Client: The target is A-type ATP synthase subunit F from Thermoprotei.

Target sequence: MLRRIKKYGVAIIGDENLIIGFRLAGVKKVYEISKGSDEHELVRKYLKEALEDPKIGVIIMHEKYGKHVEDIVSEYKGKNIPIILYVPGIEGPMHPDVKEYYKQYVKKVIGFAVEF

Starting minibinder: GYSYKKLAEILDEMAEYISSSPEERKAILKALKKKLKEMKKEAKKDGDPAFEFAAIAMLLAADRLEKIFKNQ

This is the structural model for those sequences.
Amino acid sequence: MLRRIKKYGVAIIGDENLIIGFRLAGVKKVYEISKGSDEHELVRKYLKEALEDPKIGVIIMHEKYGKHVEDIVSEYKGKNIPIILYVPGIEGPMHPDVKEYYKQYVKKVIGFAVEF
Amino acid sequence: GYSYKKLAEILDEMAEYISSSPEERKAILKALKKKLKEMKKEAKKDGDPAFEFAAIAMLLAADRLEKIFKNQ
Repeated sequence: MLRRIKKYGVAIIGDENLIIGFRLAGVKKVYEISKGSDEHELVRKYLKEALEDPKIGVIIMHEKYGKHVEDIVSEYKGKNIPIILYVPGIEGPMHPDVKEYYKQYVKKVIGFAVEF
Repeated sequence: GYSYKKLAEILDEMAEYISSSPEERKAILKALKKKLKEMKKEAKKDGDPAFEFAAIAMLLAADRLEKIFKNQ
């Protein structure tokens, strides 16, 4: 597959461990939530910045930050782009039940209402 | 194990899918889903639930994007 000039790129919002991994892998648009920072304020600030960037189509966020941005994500679920994805960190998933994770993810992040 | 390089490559392909024209979408989506299914299978075999869950999240996102593009 030939690489094309892309309209959209990827942004990562994560803790030190997640960001170090993606930065070493060559991802340029990273937002690190540093230990000791105001987590609530920074996560919300960075998500809003990423959502306003017209070159970002995919936002990857450490799942532990979802609690800080439920209102923002809910407002955005009616839009097609950018999509917001929660991923576990290297410490493992916060909710190890795969079926429950699947249900919550479908309801919450990709803007699709599904009854289970 | 959790491979950030492999994840970054897959995420770049997801961004390419979002950027794609209607003519390109089917082939790019097929390649993307194949890579994600392989990632999920490998992560499950290795007992790496973080990597497995990341693959599941990305597969769900790909399915949602496909629906969005069909409704446009």

Consultant: All structures and outcomes here are computed predictions, not measurements, and real binding may differ.

Client: In the binder, Tyr4 touches target Leu18, Gly21, Phe22 and Ile90, Leu60 touches target Tyr102, Tyr105 and Val106, and Ile28 makes no consistent contact. Does Y4I+I28A+L60K improve binding?

Consultant: No, it makes predicted binding worse. The binder shifts, Ile4 keeps only target Gly21 and Ile90, and Lys60 moves to target Ile110 and Val114. Lost packing against aromatic rings is a plausible cause, though no single mutation can be blamed.

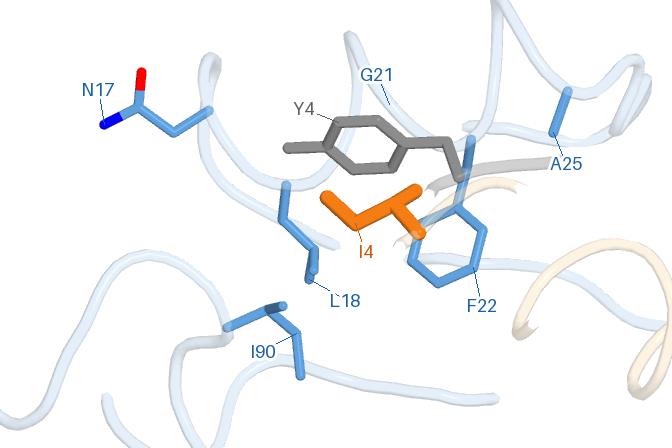
Y4I near target Leu18, Phe22 and Ile90, with the old side chain gray, the new one orange and target residues blue. Only one of the repeated predictions is pictured each time, with dashes for its possible hydrogen bonds; the description keeps to bonds found in a majority of the models.

Client: Should S19D+I28D+R64L be avoided? Binder Ser19 rests against target Lys6 and Lys7 and hydrogen-bonds to the backbone of Lys7 and Tyr8. Binder Arg64 touches target Ile110, while Ile28 has no regular partner.

Consultant: Yes, predicted binding drops sharply. No reliable bound arrangement emerges, so there are no new contacts to interpret. Disturbing the serine's hydrogen bonds is one possible cause.

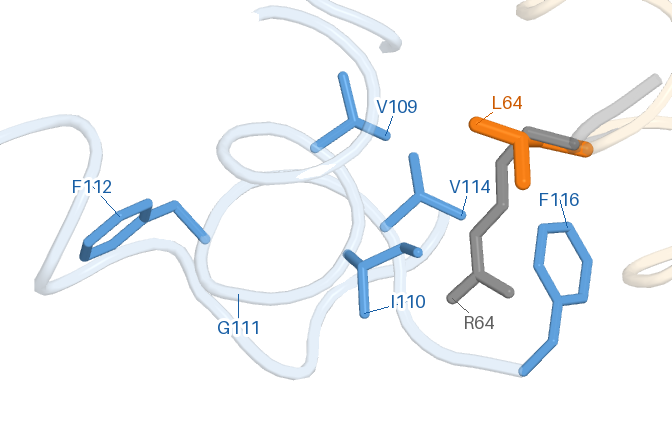
R64L near target Val109, Ile110 and Phe112.

Client: Which direction does binding move with Y4F+F53L+A54E? Besides Tyr4, this changes binder Phe53, which contacts target Pro88, Pro93, Pro96, Val98 and Tyr101, and binder Ala54, which contacts target Val87.

Consultant: Downward, in the prediction. Phe4 loses target Ile90, Leu53 loses target Pro88 and Pro96, and Glu54 puts a charge against target Val87. Thinner packing and a carboxylate on a nonpolar surface could both contribute.

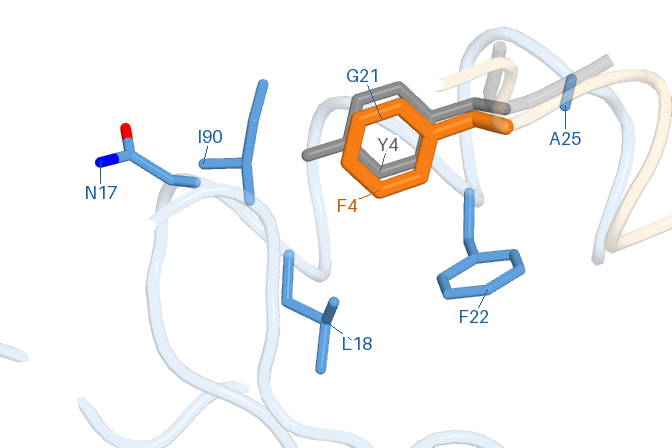
Y4F beside target Leu18, Gly21 and Phe22.

Client: Binder Lys5 grazes target Ala25, Glu13 has no lasting contact, and Glu16 forms a salt bridge with target Arg4 and touches Lys6. Would you expect K5L+E13F+E16R to destabilise the complex?

Consultant: Yes, it is likely destabilised greatly, and the binder cannot be placed with confidence. Arg16 may be repelled by target Arg4 and Lys6, although its effect isn't isolated.

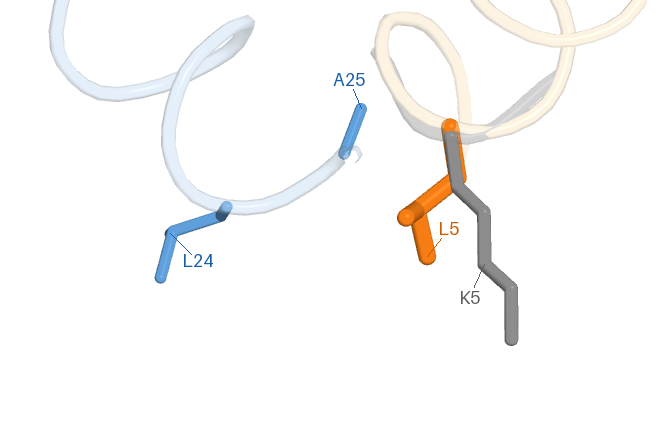
K5L near target Leu24 and Ala25.

Client: Does I18E+P49K+F53Y improve binding? Binder Ile18 nestles against target Tyr8, Gly57 and Ile81, while binder Pro49 and Phe53 share target Pro93.

Consultant: No, predicted binding is much worse, with no dependable docking. All three mutations add charge or polarity at nonpolar contacts, where shedding water would probably be costly.

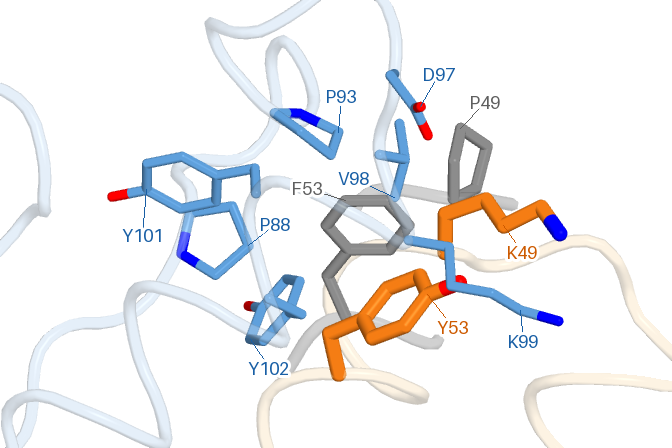
F53Y and P49K near target Pro88, Pro93 and Tyr101.

Client: Binder Leu11 sits against target Val10, Phe22 and Ile60. Should L11M be avoided?

Consultant: Yes, modelled binding drops. Met11 keeps target Val10 and Ile60 but loses Phe22, and binder Ile18 trades target Ile81 for Val58. The longer, more flexible side chain may fit this hydrophobic patch less neatly.

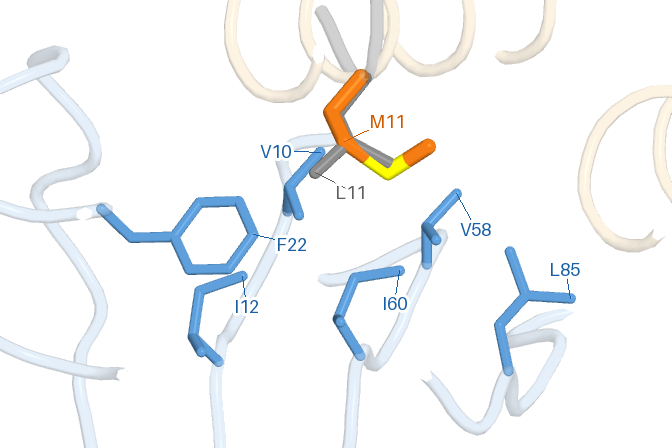
L11M among target Val10, Phe22 and Ile60.

Client: Which direction does binding move with P49F, replacing the proline that touches target Pro93?

Consultant: Downward, as computed. Phe49 still reaches target Pro93, but binder Phe53 loses that contact and binder Ala54 loses target Val87. The larger ring may displace its neighbours.

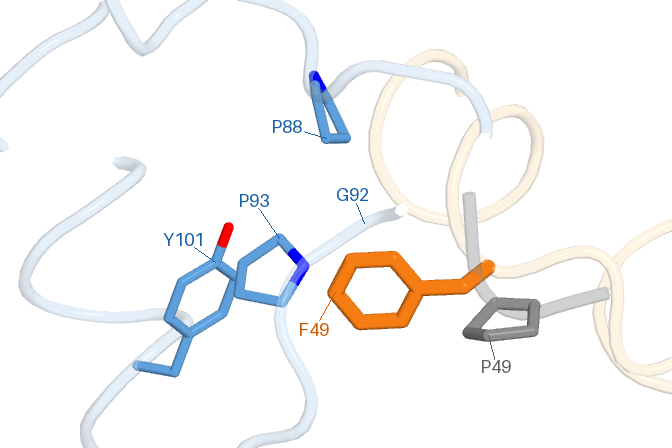
P49F near target Pro88, Gly92 and Pro93.

Client: Would you expect S19D alone to destabilise the complex? It replaces the serine bonded to the backbone of target Lys7 and Tyr8.

Consultant: Yes, the predicted loss is large, and no convincing bound structure remains. This mutation could therefore account for the earlier S19D+I28D+R64L result. The nearby target lysines might seem to invite an acid, but the site probably needs a small hydroxyl, which can donate a hydrogen bond as a carboxylate cannot.

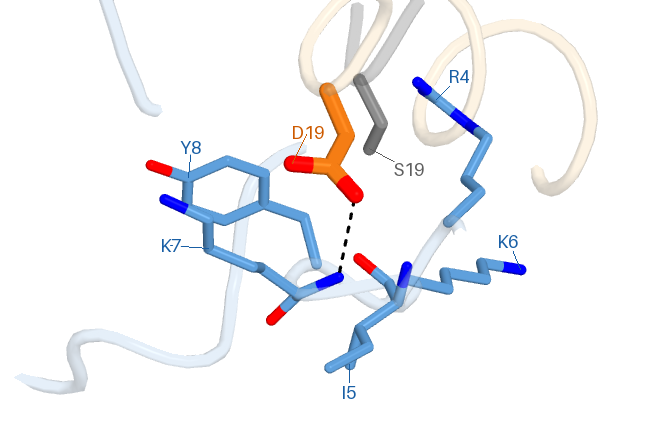
S19D beside target Lys6, Lys7 and Tyr8.

Client: Binder Tyr4 covers the patch around target Phe22, Asp12 forms a salt bridge with target Lys6, and Ala15 lies against target Gly9. Does Y4N+D12Q+A15Q improve binding?

Consultant: No, it is predicted to be far worse, leaving the binder's placement uncertain. Losing a ring, losing a charge pair and crowding a close contact could each matter.

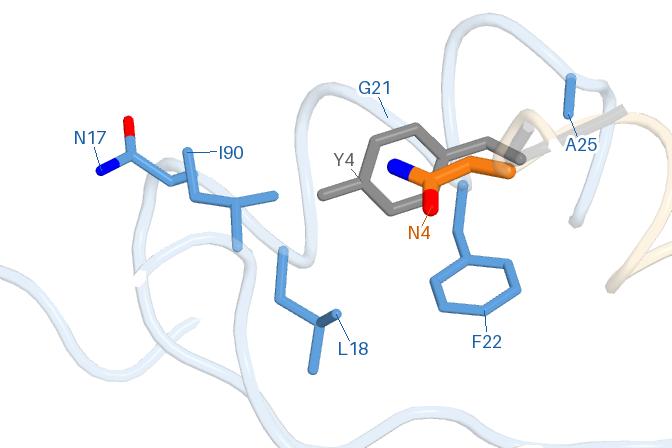
Y4N, laid onto the earlier design's pose, near target Leu18, Phe22 and Ile90.

Client: Should L11K+E13F+F53L be avoided? Binder Leu11 and Phe53 occupy the patches around target Val10 and Pro93 respectively, and Glu13 has no regular partner.

Consultant: Yes, expected binding falls steeply, with no trustworthy arrangement to inspect. Burying lysine among target Val10, Phe22 and Ile60 is a likely problem, though the other mutations may add to it.

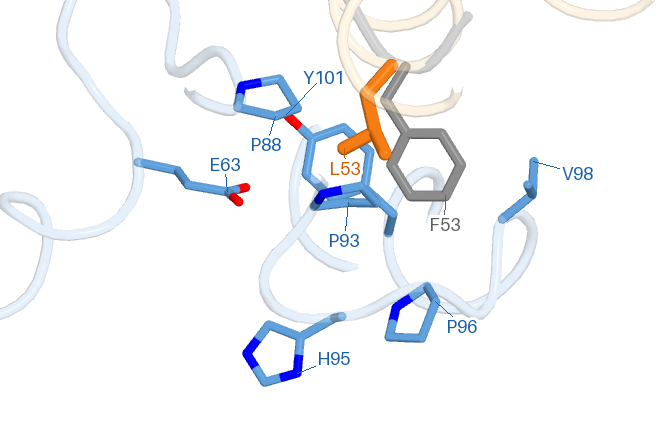
F53L, laid onto the earlier design's pose, near target Pro93, Val98 and Tyr101.

Client: Binder Ala61, Arg64 and Leu65 touch target Leu85, Ile110 and Ile83 respectively. Which direction does binding move with A61I+R64P+L65Y?

Consultant: Far downward in the prediction, which settles on no reliable complex. Proline may disrupt the binder's third helix, and the two bulkier residues may crowd the target's strand.

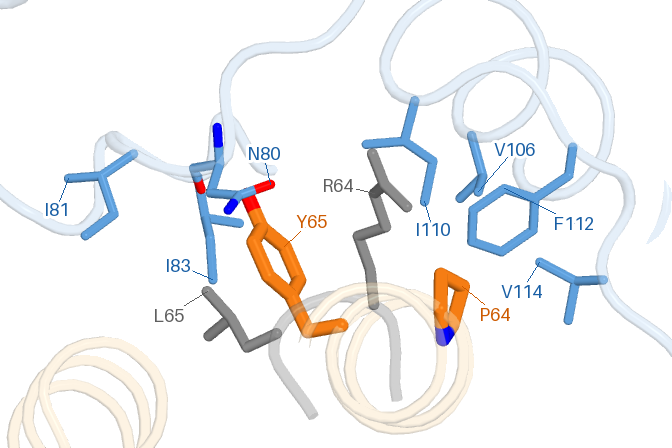
R64P and L65Y near target Ile81, Ile83 and Ile110.

Client: The starting sequence is still the best design so far. Would you expect E16W to destabilise the complex? Binder Glu16 has that salt bridge to target Arg4 and also touches Lys6.

Consultant: No, the complex is likely stabilised greatly, and this becomes the best design so far. Trp16 lies against target Arg4, Ile5 and Lys6. A broad indole can cover the hydrocarbon parts of basic side chains and interact with their charges, which may outweigh the salt bridge. Elsewhere, binder Tyr2 gains a hydrogen bond to the backbone of target Pro88 and a contact with Gly89. Target Ile90 gains binder Ala50 as a partner but loses Tyr4.

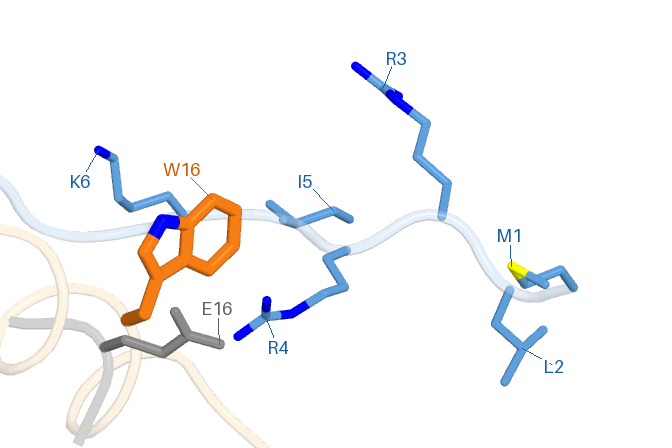
E16W beside target Arg4, Ile5 and Lys6.

Client: With Trp16 carried forward on target Arg4, Ile5 and Lys6, does W16F improve binding?

Consultant: No, it makes predicted binding much worse, so tryptophan stays. Phe16 keeps target Arg4 and Lys6 but misses Ile5, and binder Tyr2 loses its hydrogen bond and its contacts with target Gly89 and Ile90. A new salt bridge from binder Glu13 to target Arg4 doesn't compensate. Apparently an aromatic ring alone is insufficient, and the indole's reach matters.

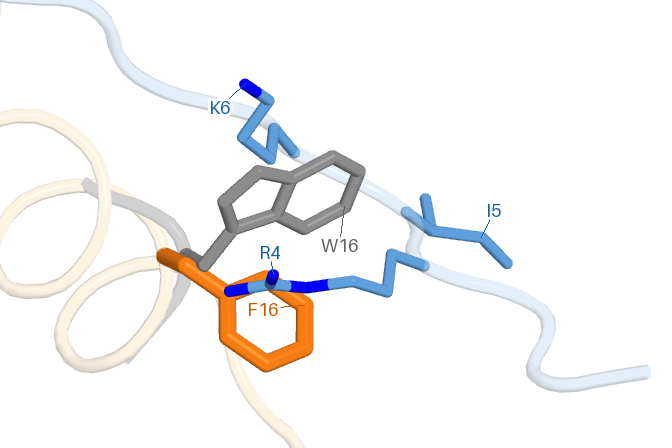
W16F beside target Arg4, Ile5 and Lys6.

Client: Should L11A+K40R+R64Q be avoided? Binder Leu11 touches target Val10, Phe22 and Ile60, Lys40 brushes target Tyr102, and Arg64 now touches target Ile83 and Ile110.

Consultant: No, it boosts predicted binding, and all three join E16W in the best design so far. Ala11 keeps target Val10 and Ile60, Arg40 skims target Val98 and Tyr102, and Gln64 keeps target Ile83. Binder Ala15 gains target Tyr8, while binder Ser19 loses its hydrogen bond there. These contacts don't clearly explain the gain, and no one mutation earns the credit. Since Ala11 also loses target Phe22, that loss alone may not explain the L11M result.

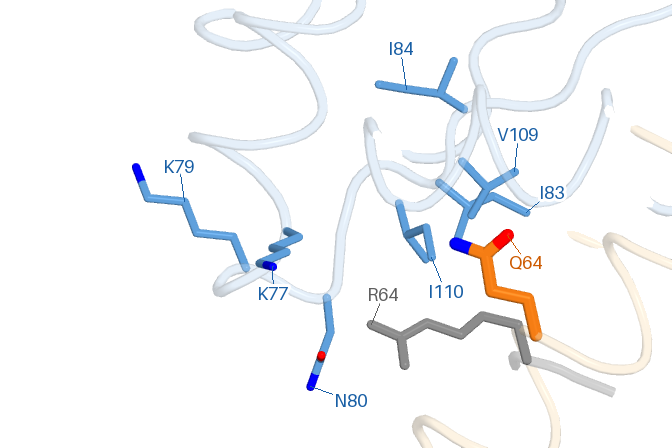
R64Q near target Asn80, Ile83 and Ile110.

Client: Binder Tyr2 holds the target loop from Pro88 to Ile90, Ala50 touches target Ile90, and Ala61 touches target Leu85. Which direction does binding move with Y2L+A50G+A61V?

Consultant: Sharply downward, as modelled. Leu2 makes no lasting contact, Gly50 makes only glancing ones, and Val61 meets target Val109 instead. Binder Tyr4 picks up hydrogen bonds to the loop, but binder Phe53 loses target Pro93, Pro96 and Asp97. Removing Tyr2 and altering the third helix probably rearranges this side of the interface.

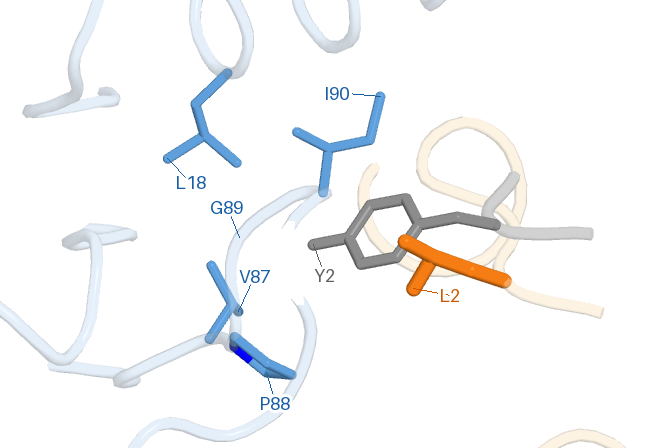
Y2L near target Pro88, Gly89 and Ile90.

Client: Would you expect A8G to destabilise the complex? Binder Ala8 rests on target Phe22.

Consultant: Yes, it is likely destabilised, so alanine stays. Gly8 only brushes target Phe22 and Ala25, and binder Tyr2 loses target Gly89. The methyl group probably helps with both packing and helix stability.

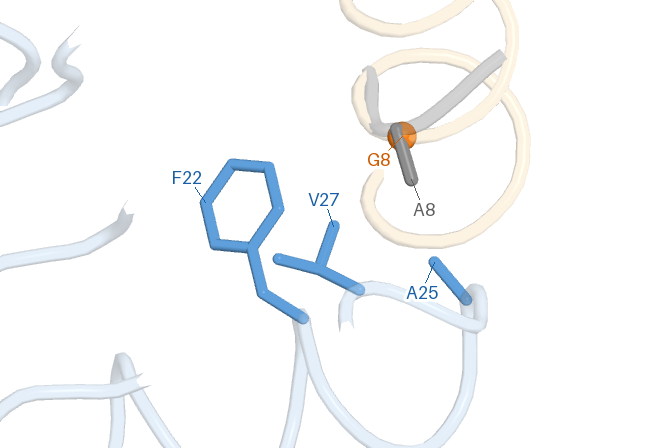
A8G near target Phe22, Ala25 and Val27.

Client: Which design comes out best overall?

Consultant: The one carrying L11A+E16W+K40R+R64Q, which has a confidently modelled interface and is predicted to bind far better than the start.

Its sequence: GYSYKKLAEIADEMAWYISSSPEERKAILKALKKKLKEMRKEAKKDGDPAFEFAAIAMLLAADQLEKIFKNQ

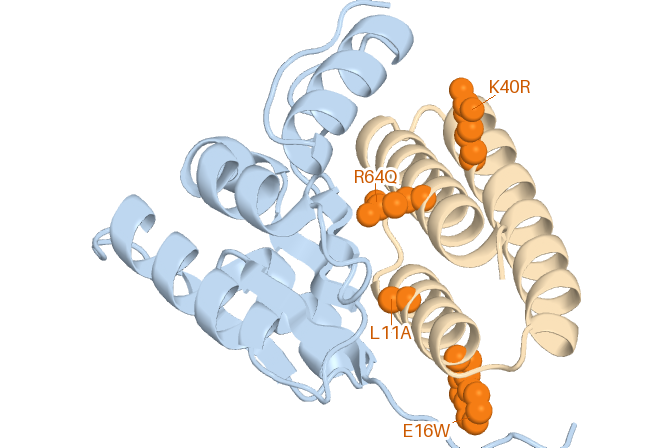
The final complex, with the target pale blue, the binder pale orange and side chains that differ from the start as orange spheres.

Client: What does this target want from a binder?

Consultant: The predictions favor a largely nonpolar face built from the binder's first and third helices. The clearest preferences are tryptophan at 16, across target Arg4 to Lys6, and serine over aspartate at 19, against the backbone of target Lys7. Single mutations also support alanine at 8, on target Phe22, and proline at 49, on target Pro93. Position 11 accommodates leucine or, alongside K40R+R64Q, alanine.

Less directly, the combined mutations favor tyrosines at 2 and 4 near target Ile90, isoleucine at 18 against target Tyr8, phenylalanine at 53 on the target's proline-rich loop, and leucine at 60 against target Tyr102 and Tyr105. Small alanines appear to suit binder positions 15, 50, 54 and 61.

In the binder, the predictions argue against Asp19, Met11, Phe49, Gly8 and shrinking Trp16 to phenylalanine. With less certainty, they also discourage arginine at 16, proline at 64, and charges at the nonpolar positions 11, 18, 54 and 60.